Interviewer: How does a binder grip a site where aromatic and aliphatic side chains sit among charged residues and a glycine-rich loop? That is the problem for a 76-residue minibinder against a DUF5063 domain-containing protein from Alphaproteobacteria.

The target sequence: MGSGLAPSRRHFVKTDLERHQPICHSEVMDTSPAIHAARQFLSIAWDGPVPTDAELTAALDRLITAYHITPNGGPSEGDFEAPRDSGPALFQRVAARFPDYGLYPCADPTDGPNAELGGGDAIDDLGDITLDMNEVVWLANNVSLDDAHWSFRLLFFHWGTHARDLLRYLHGRQFG

The starting binder: MRKVSVKEILGQLDDGVKDIDLPKFTVNVDDYDTKEELEEKVKEEIEKQLEAAGIDDPKEFSLKKVVRNYVRAALQ

The predicted pose of the binder on its target:
């Protein structure tokens, strides 16, 4: 059980102020699909009212779309690590905010029709996606866009699997 | 998660790999006593796939970061 989400200051979802500096074309950094989608997902999931299933679904769809159009990036050589909050603490916050989310049956379809059925957990899915997007945004803010893109794409095997499993669960909740 | 598509990982190291249909590999985390042993196994598999794809010379710090971040996420 490791440290989870950084102290819950909502900096990554703040829109306190746009940069209102003299007009300069060099300020187009917010055009990154990955960073835009990650910030929007974090805002929808965590800022303000609890999102509806449809709103969360749309945010997750936008994250996955962003993956397909985001350049690879590349890691900087320096030795830095994004802060990570305690998983159990984040898990408890997810459960408190989404009390109707829970376990569902899940299997990897590529394991074939005889694969043993496992369990999925919407609370875990949302928590794990949140951890990865917090890291992506932190890298964009504190290291570089290339590091953020690199992390976003490298971790897709993890957050992307959670996102697609959660999307299927949310689909079931909405449409049966 | 125990299941991984190496293709996307290799694509992060070299764009030339992304269209190659590579086999999925999985790692059972319970087979390893330490995080370092798991990292060594993951690194070994990535190096094997890089060699099979004809990619000889990834930057060592990039490979180290890929392995570390991949293992951390897989254990998450």
């Amino acid at each position: 059980m490791g440290s989870g989400l950084a102290p819950s200051r909502r900096h990554f979802v703040k829109t306190d102020l746009e940069r209102h500096q003299p007009i300069c074309h060099s300020e187009v950094m917010d055009t990154s699909p990955a960073i835009h989608a990650a910030r929007q997902f974090l805002s929808i999931a965590w800022d303000g009212p609890v999102p509806t299933d449809a709103e969360l679904t749309a945010a997750l769809d936008r994250l996955i779309t962003a993956y397909h159009i985001t350049p690879n990036g590349g890691p900087s050589e320096g030795d830095f690590e994004a802060p990570r909050d305690s998983g159990p603490a984040l898990f408890q916050r997810v459960a408190a905010r989404f009390p109707d989310y829970g376990l569902y049956p899940c299997a990897d379809p590529t394991d074939g029709p005889n694969a043993e059925l496992g369990g999925g957990d919407a609370i875990d899915d949302l928590g794990d996606i949140t951890l990865d997007m917090n890291e992506v945004v932190w890298l964009a803010n504190n290291v570089s866009l290339d590091d953020a893109h690199w992390s976003f794409r490298l971790l897709f095997f993890h957050w992307g699997t959670h996102a697609r499993d959660l999307l299927r669960y949310l689909h079931g909740r909405q449409f049966g | 998660m125990r299941k991984v598509s190496v293709k996307e990982i290799l694509g992060q190291l070299d764009d030339g790999v992304k269209d190659i249909d590579l086999p999925k590999f999985t790692v059972n985390v319970d087979d390893y006593d330490t995080k370092e042993e798991l990292e060594e196994k993951v690194k070994e598999e990535i190096e094997k796939q890089l060699e099979a794809a004809g990619i000889d010379d990834p930057k060592e710090f990039s490979l180290k970061k890929v392995v570390r971040n991949y293992v951390r996420a897989a254990l998450q």

Designer: It has to bury nonpolar surface without leaving polar groups unpartnered. All structures and binding outcomes here are computed, not measured.

Interviewer: Any binding penalty from changing the binder by Ile9Leu/Asn69Thr/Tyr70Phe?

Designer: None; a gain is predicted, and this mutant becomes the parent sequence. In the binder's first helix, Leu9 rests against target Leu154, which isoleucine only grazes. In the third, Thr69 keeps target Trp150 and adds Leu154 and Leu155, while Phe70 meets target Phe157 as tyrosine does. Less polar side chains plausibly suit this hydrophobic patch, though no change is isolated.

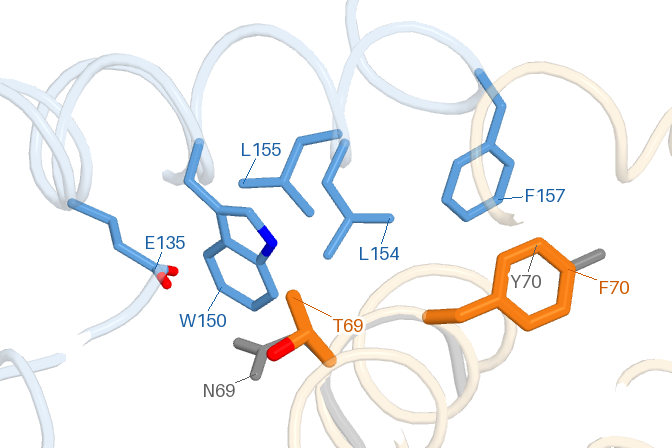
Asn69Thr/Tyr70Phe, with old side chains gray, new ones orange, and target residues including Trp150, Leu154 and Phe157 blue. Throughout, dashed lines are the polar contacts of just the one model drawn; the text follows the consensus of the predictions, so the two can differ.

Interviewer: Does Arg68Asn/Gln76Trp bring stronger binding than the parent sequence?

Designer: No, predicted binding weakens. Position 68 in the third helix loses its salt bridge to target Asp79. At the binder's tail, tryptophan finds no lasting partner, whereas glutamine reaches target Arg84, Leu131 and His158. Either loss could matter.

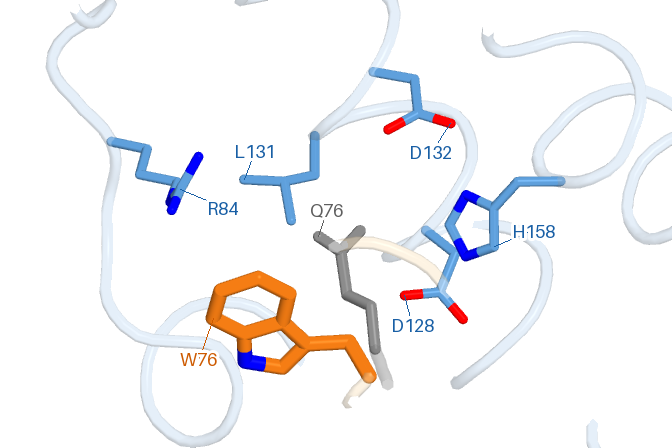
Gln76Trp with target Arg84, Leu131 and His158.

Interviewer: Characterise the effect of Leu9Arg/Phe61Leu/Lys65Ala.

Designer: Strongly unfavourable in the prediction, with no reliable placement of the binder. In the parent sequence, Phe61 lies along the target's Pro75–Glu77 loop, and Lys65 hydrogen-bonds to the backbone of target Ser76 and Gly78. Shrinking both while putting a charge beside target Leu154 may remove too much support.

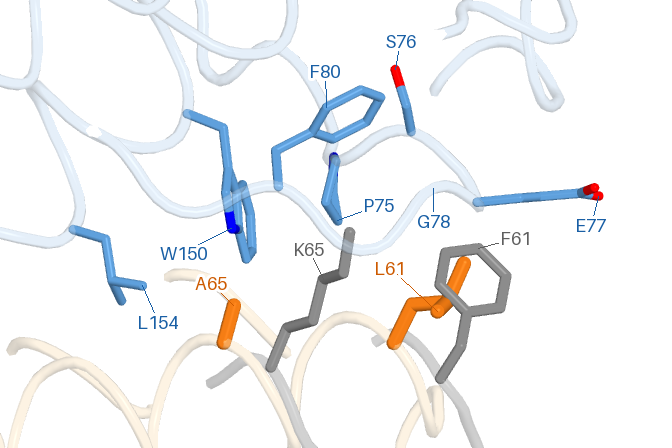
Lys65Ala/Phe61Leu with target Pro75, Ser76, Glu77 and Gly78.

Interviewer: Does Phe61Tyr/Val66Arg cost any binding?

Designer: No, modelled binding improves, making this the parent sequence. Arg66 extends from the third helix to target Pro75 as well as Trp150, while Tyr61 gives up that proline but keeps target Ser76 and Glu77. Arginine's long chain and flat tip may fit well against the two rings, but the changes share the credit.

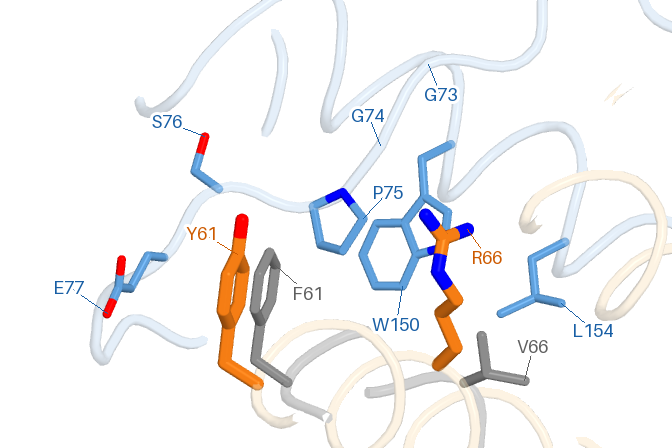
Phe61Tyr/Val66Arg with target Pro75, Ser76, Glu77 and Trp150.

Interviewer: Is binding stronger with Val4Asn/Arg66Trp/Gln76Trp?

Designer: No, it is predicted to be far weaker, and no trustworthy arrangement emerges. In the parent sequence, strand residue Val4 touches target Phe157, which may suit polar asparagine poorly. The two tryptophans could also be too bulky, but that is conjecture.

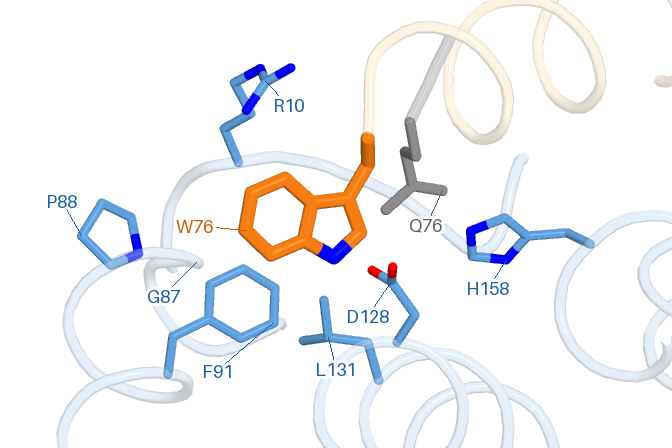
Gln76Trp with target Phe91, Leu131 and His158.

Interviewer: How would you characterise Ala73Lys/Gln76Ala?

Designer: Very unfavourable for computed binding. Ala73, in the third helix, nestles against target Phe157 and His158. Lysine gains salt bridges to target Asp132 and Glu135, but the binder shifts, its strand loses contacts, and Ala76 scarcely reaches target His158. New salt bridges may not repay a disturbed fit.

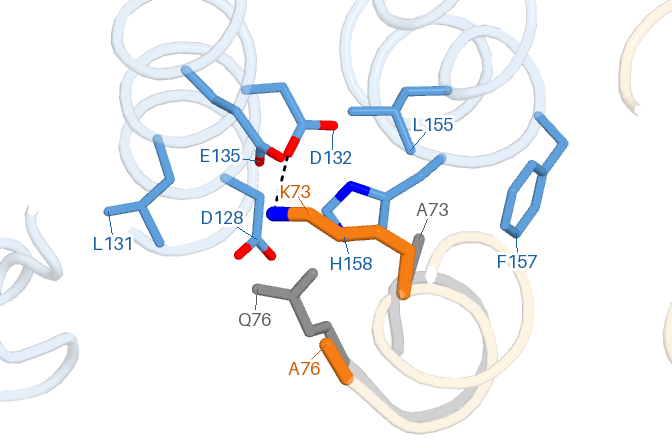
Ala73Lys/Gln76Ala with target Asp132, Glu135, Phe157 and His158.

Interviewer: Any penalty from Val4Met/Gln12Asp?

Designer: Yes, a large predicted one. Position 4 leaves target Phe157, and loop position 12 loses its hydrogen bonds to target Trp150, retaining only Asn72. Binder Glu8 also loses its salt bridge to target Arg153. Aspartate is shorter than glutamine and lacks its side-chain donor, which may contribute.

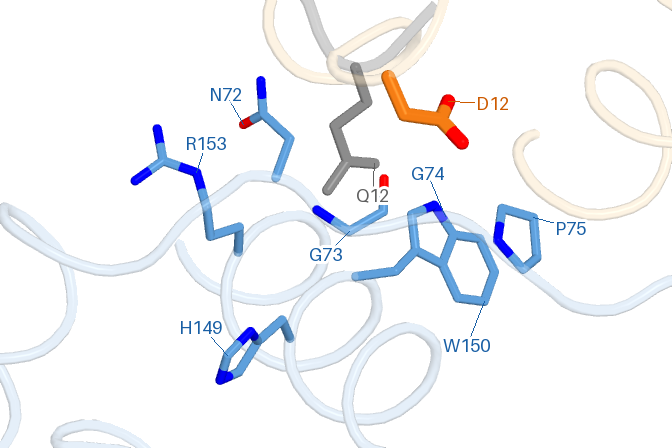
Gln12Asp with target Asn72, Trp150 and Arg153.

Interviewer: Does Lys3Ala/Gln12Arg/Lys65Arg outdo the parent sequence?

Designer: Yes, stronger binding is predicted, and these changes carry forward. The binder shifts: Arg12 trades target Trp150 for a salt bridge with Asp146 and hydrogen bonds to the Asn72 and Gly73 backbone. Arg65 keeps target Ser76, leans on Phe80 and pairs with Asp147. Matching these neighbouring acids may outweigh losing the bridge from binder Lys3 to target Asp111.

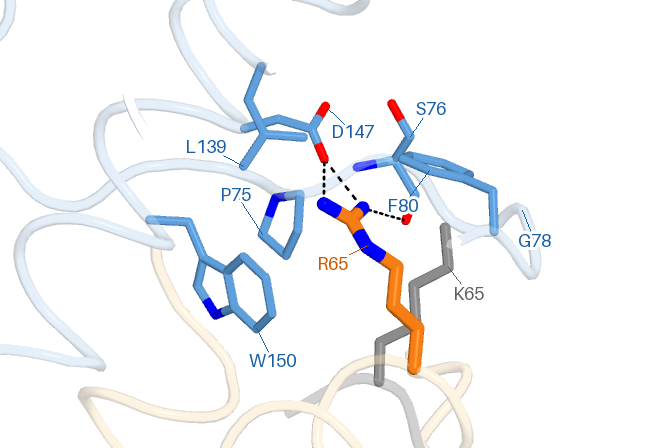
Lys65Arg with target Ser76, Phe80 and Asp147.

Interviewer: What is the effect of Ser5Leu/Arg65Lys/Arg66Ala?

Designer: Modelled binding suffers badly. Lys65 stays positive yet loses target Asp147 and Phe80, suggesting that reach and shape matter alongside charge. Ala66 retains target Trp150 but loses Pro75. Loop position 5 has no stable partner either way.

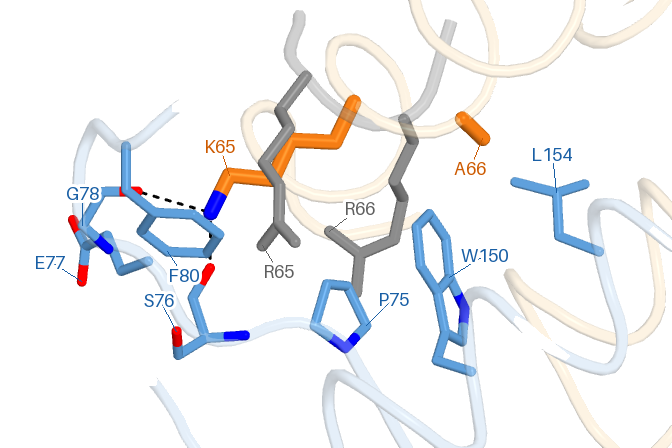
Arg65Lys/Arg66Ala with target Pro75, Phe80 and Trp150.

Interviewer: Is there a price for Arg12Gln/Arg65Lys/Arg66Val?

Designer: Yes, a steep one in the prediction. Restoring these starting residues moves the binder and removes the bridges to target Asp146 and Asp147, while Val66 only brushes target Trp150 and Leu154. The arginines appear valuable as a group.

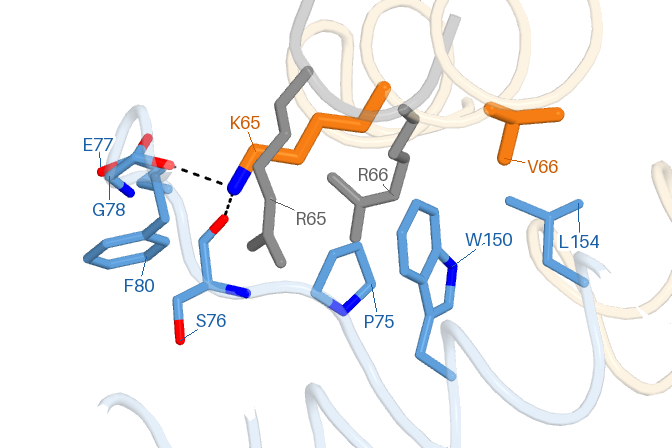
Arg65Lys/Arg66Val with target Pro75, Phe80, Trp150 and Leu154.

Interviewer: Does Leu9Val/Asp15Glu/Arg65Lys strengthen binding?

Designer: No, expected binding falls sharply, and the binder's placement is uncertain. Valine favours helices less than leucine, and lysine may again miss target Asp147. Binder loop residue Asp15 has no persistent contact to lose. The cause stays unresolved.

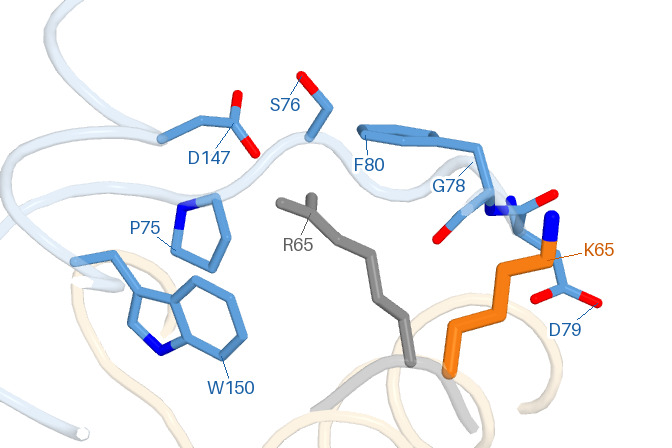
Arg65Lys, with the mutant overlaid on the parent's pose, near target Ser76, Phe80 and Asp147.

Interviewer: Characterise Leu9Ala/Arg12Glu/Thr69Ile.

Designer: Highly unfavourable, as computed, with no dependable complex to inspect. Glu12 could repel target Asp146, Ala9 offers less nonpolar surface, and Ile69 adds bulk where threonine meets target Trp150 and Leu154. Their effects cannot be separated.

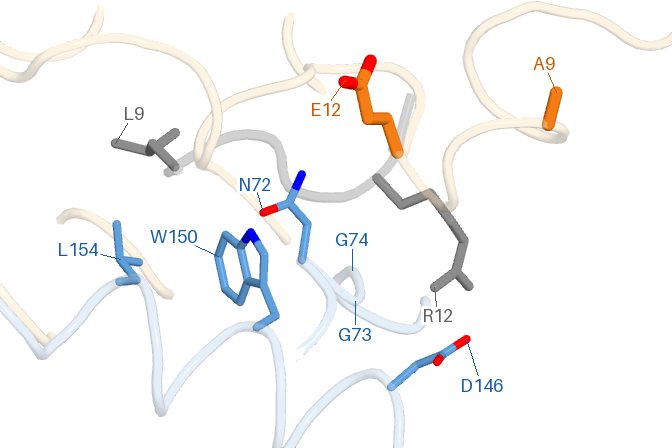
Arg12Glu/Leu9Ala with target Asn72, Asp146 and Trp150.

Interviewer: Any binding penalty from Glu8Lys/Leu10Val/Arg12Glu?

Designer: Yes, a penalty is predicted. In the first helix, Glu8 hydrogen-bonds to target Tyr67 and pairs with Arg153. The binder shifts, and neither Lys8 nor Glu12 holds a contact, consistent with each now carrying its former partner's charge. Binder position 10 remains peripheral.

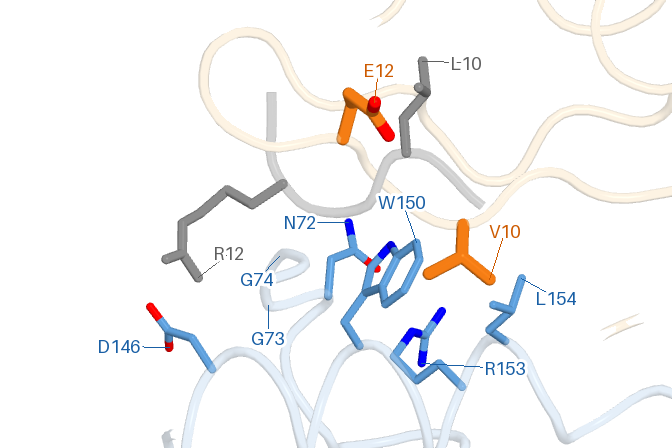
Arg12Glu/Leu10Val with target Asp146, Trp150 and Leu154.

Interviewer: Does Arg12Gln/Arg66Ala bind more tightly than the parent sequence?

Designer: No, far more weakly in the prediction. Gln12 hydrogen-bonds to target Trp150 but gives up Asn72, Gly73 and Asp146, and Ala66 hardly reaches the target. Binder Arg65 remains, so it seems insufficient without the other two arginines.

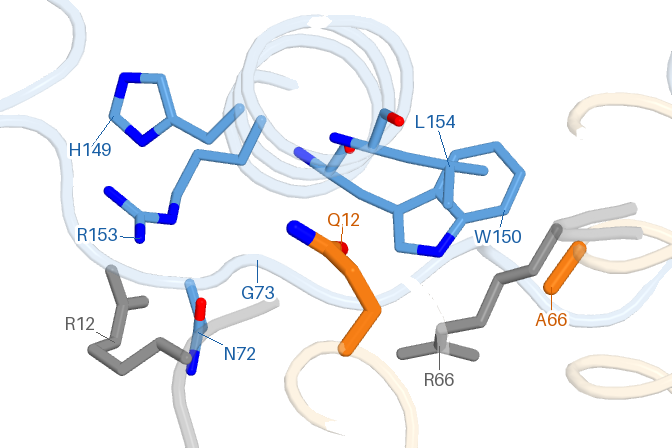
Arg12Gln/Arg66Ala, with the old binder overlaid on the new pose, near target Asn72, Trp150 and Leu154.

Interviewer: How does Lys64Arg/Arg65Val/Arg68Leu affect binding?

Designer: Predicted binding suffers greatly, and no credible docking results. In the parent sequence, these third-helix residues all form salt bridges: Lys64 with target Asp79, Arg65 with target Asp147, and Arg68 with target Asp79 and Glu81. Two nonpolar replacements probably leave this acidic surface poorly matched.

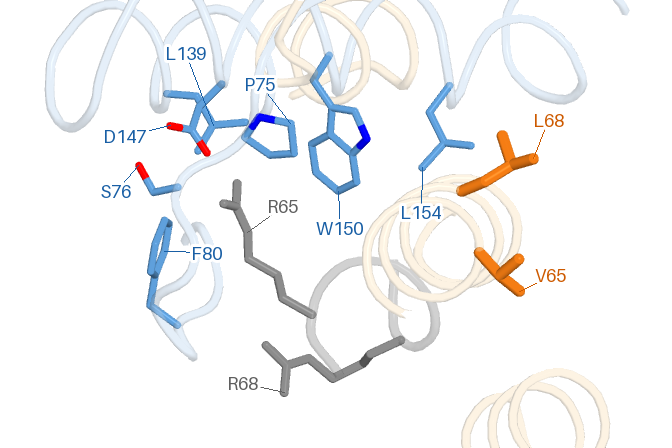
Arg65Val/Arg68Leu, with the mutant overlaid on the parent's pose, near target Phe80, Asp147 and Trp150.

Interviewer: Which design comes out best overall?

Designer: The one carrying Lys3Ala/Ile9Leu/Gln12Arg/Phe61Tyr/Lys65Arg/Val66Arg/Asn69Thr/Tyr70Phe. It is predicted to bind far better than the start, with a confidently modelled interface.

Its sequence: MRAVSVKELLGRLDDGVKDIDLPKFTVNVDDYDTKEELEEKVKEEIEKQLEAAGIDDPKEYSLKRRVRTFVRAALQ

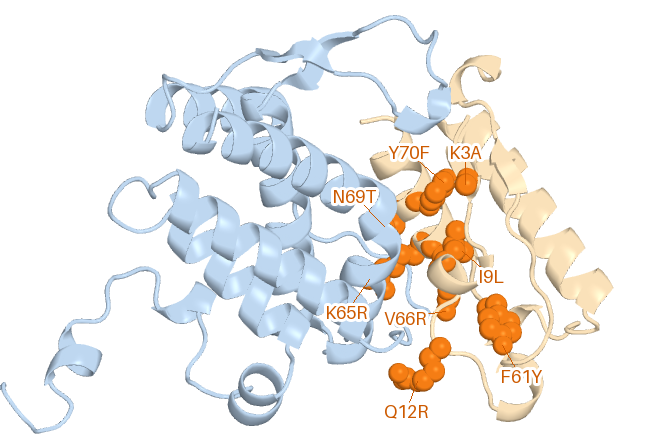
The final complex, with target pale blue, binder pale orange, and side chains that differ from the start as orange spheres.

Interviewer: What does this target want from a binder?

Designer: The predictions favour complementary charges around a hydrophobic centre, though every mutant combines changes, so individual roles are inferred. On the binder, that means arginines at 12 and 65 for target Asp146 and Asp147, positive residues at 64 and 68 for the target's acidic loop, and glutamate at 8 for target Arg153. Around target Trp150, they favour binder Leu9, Arg66 and Thr69. Along target Phe157 and His158, they favour binder Phe70, a small Ala73 and Gln76.

They argue against acids at binder position 12, reversing the charge at 8, shortening the arginines at 65, 66 or 68, and placing lysine at 73 or tryptophan at 66 or 76.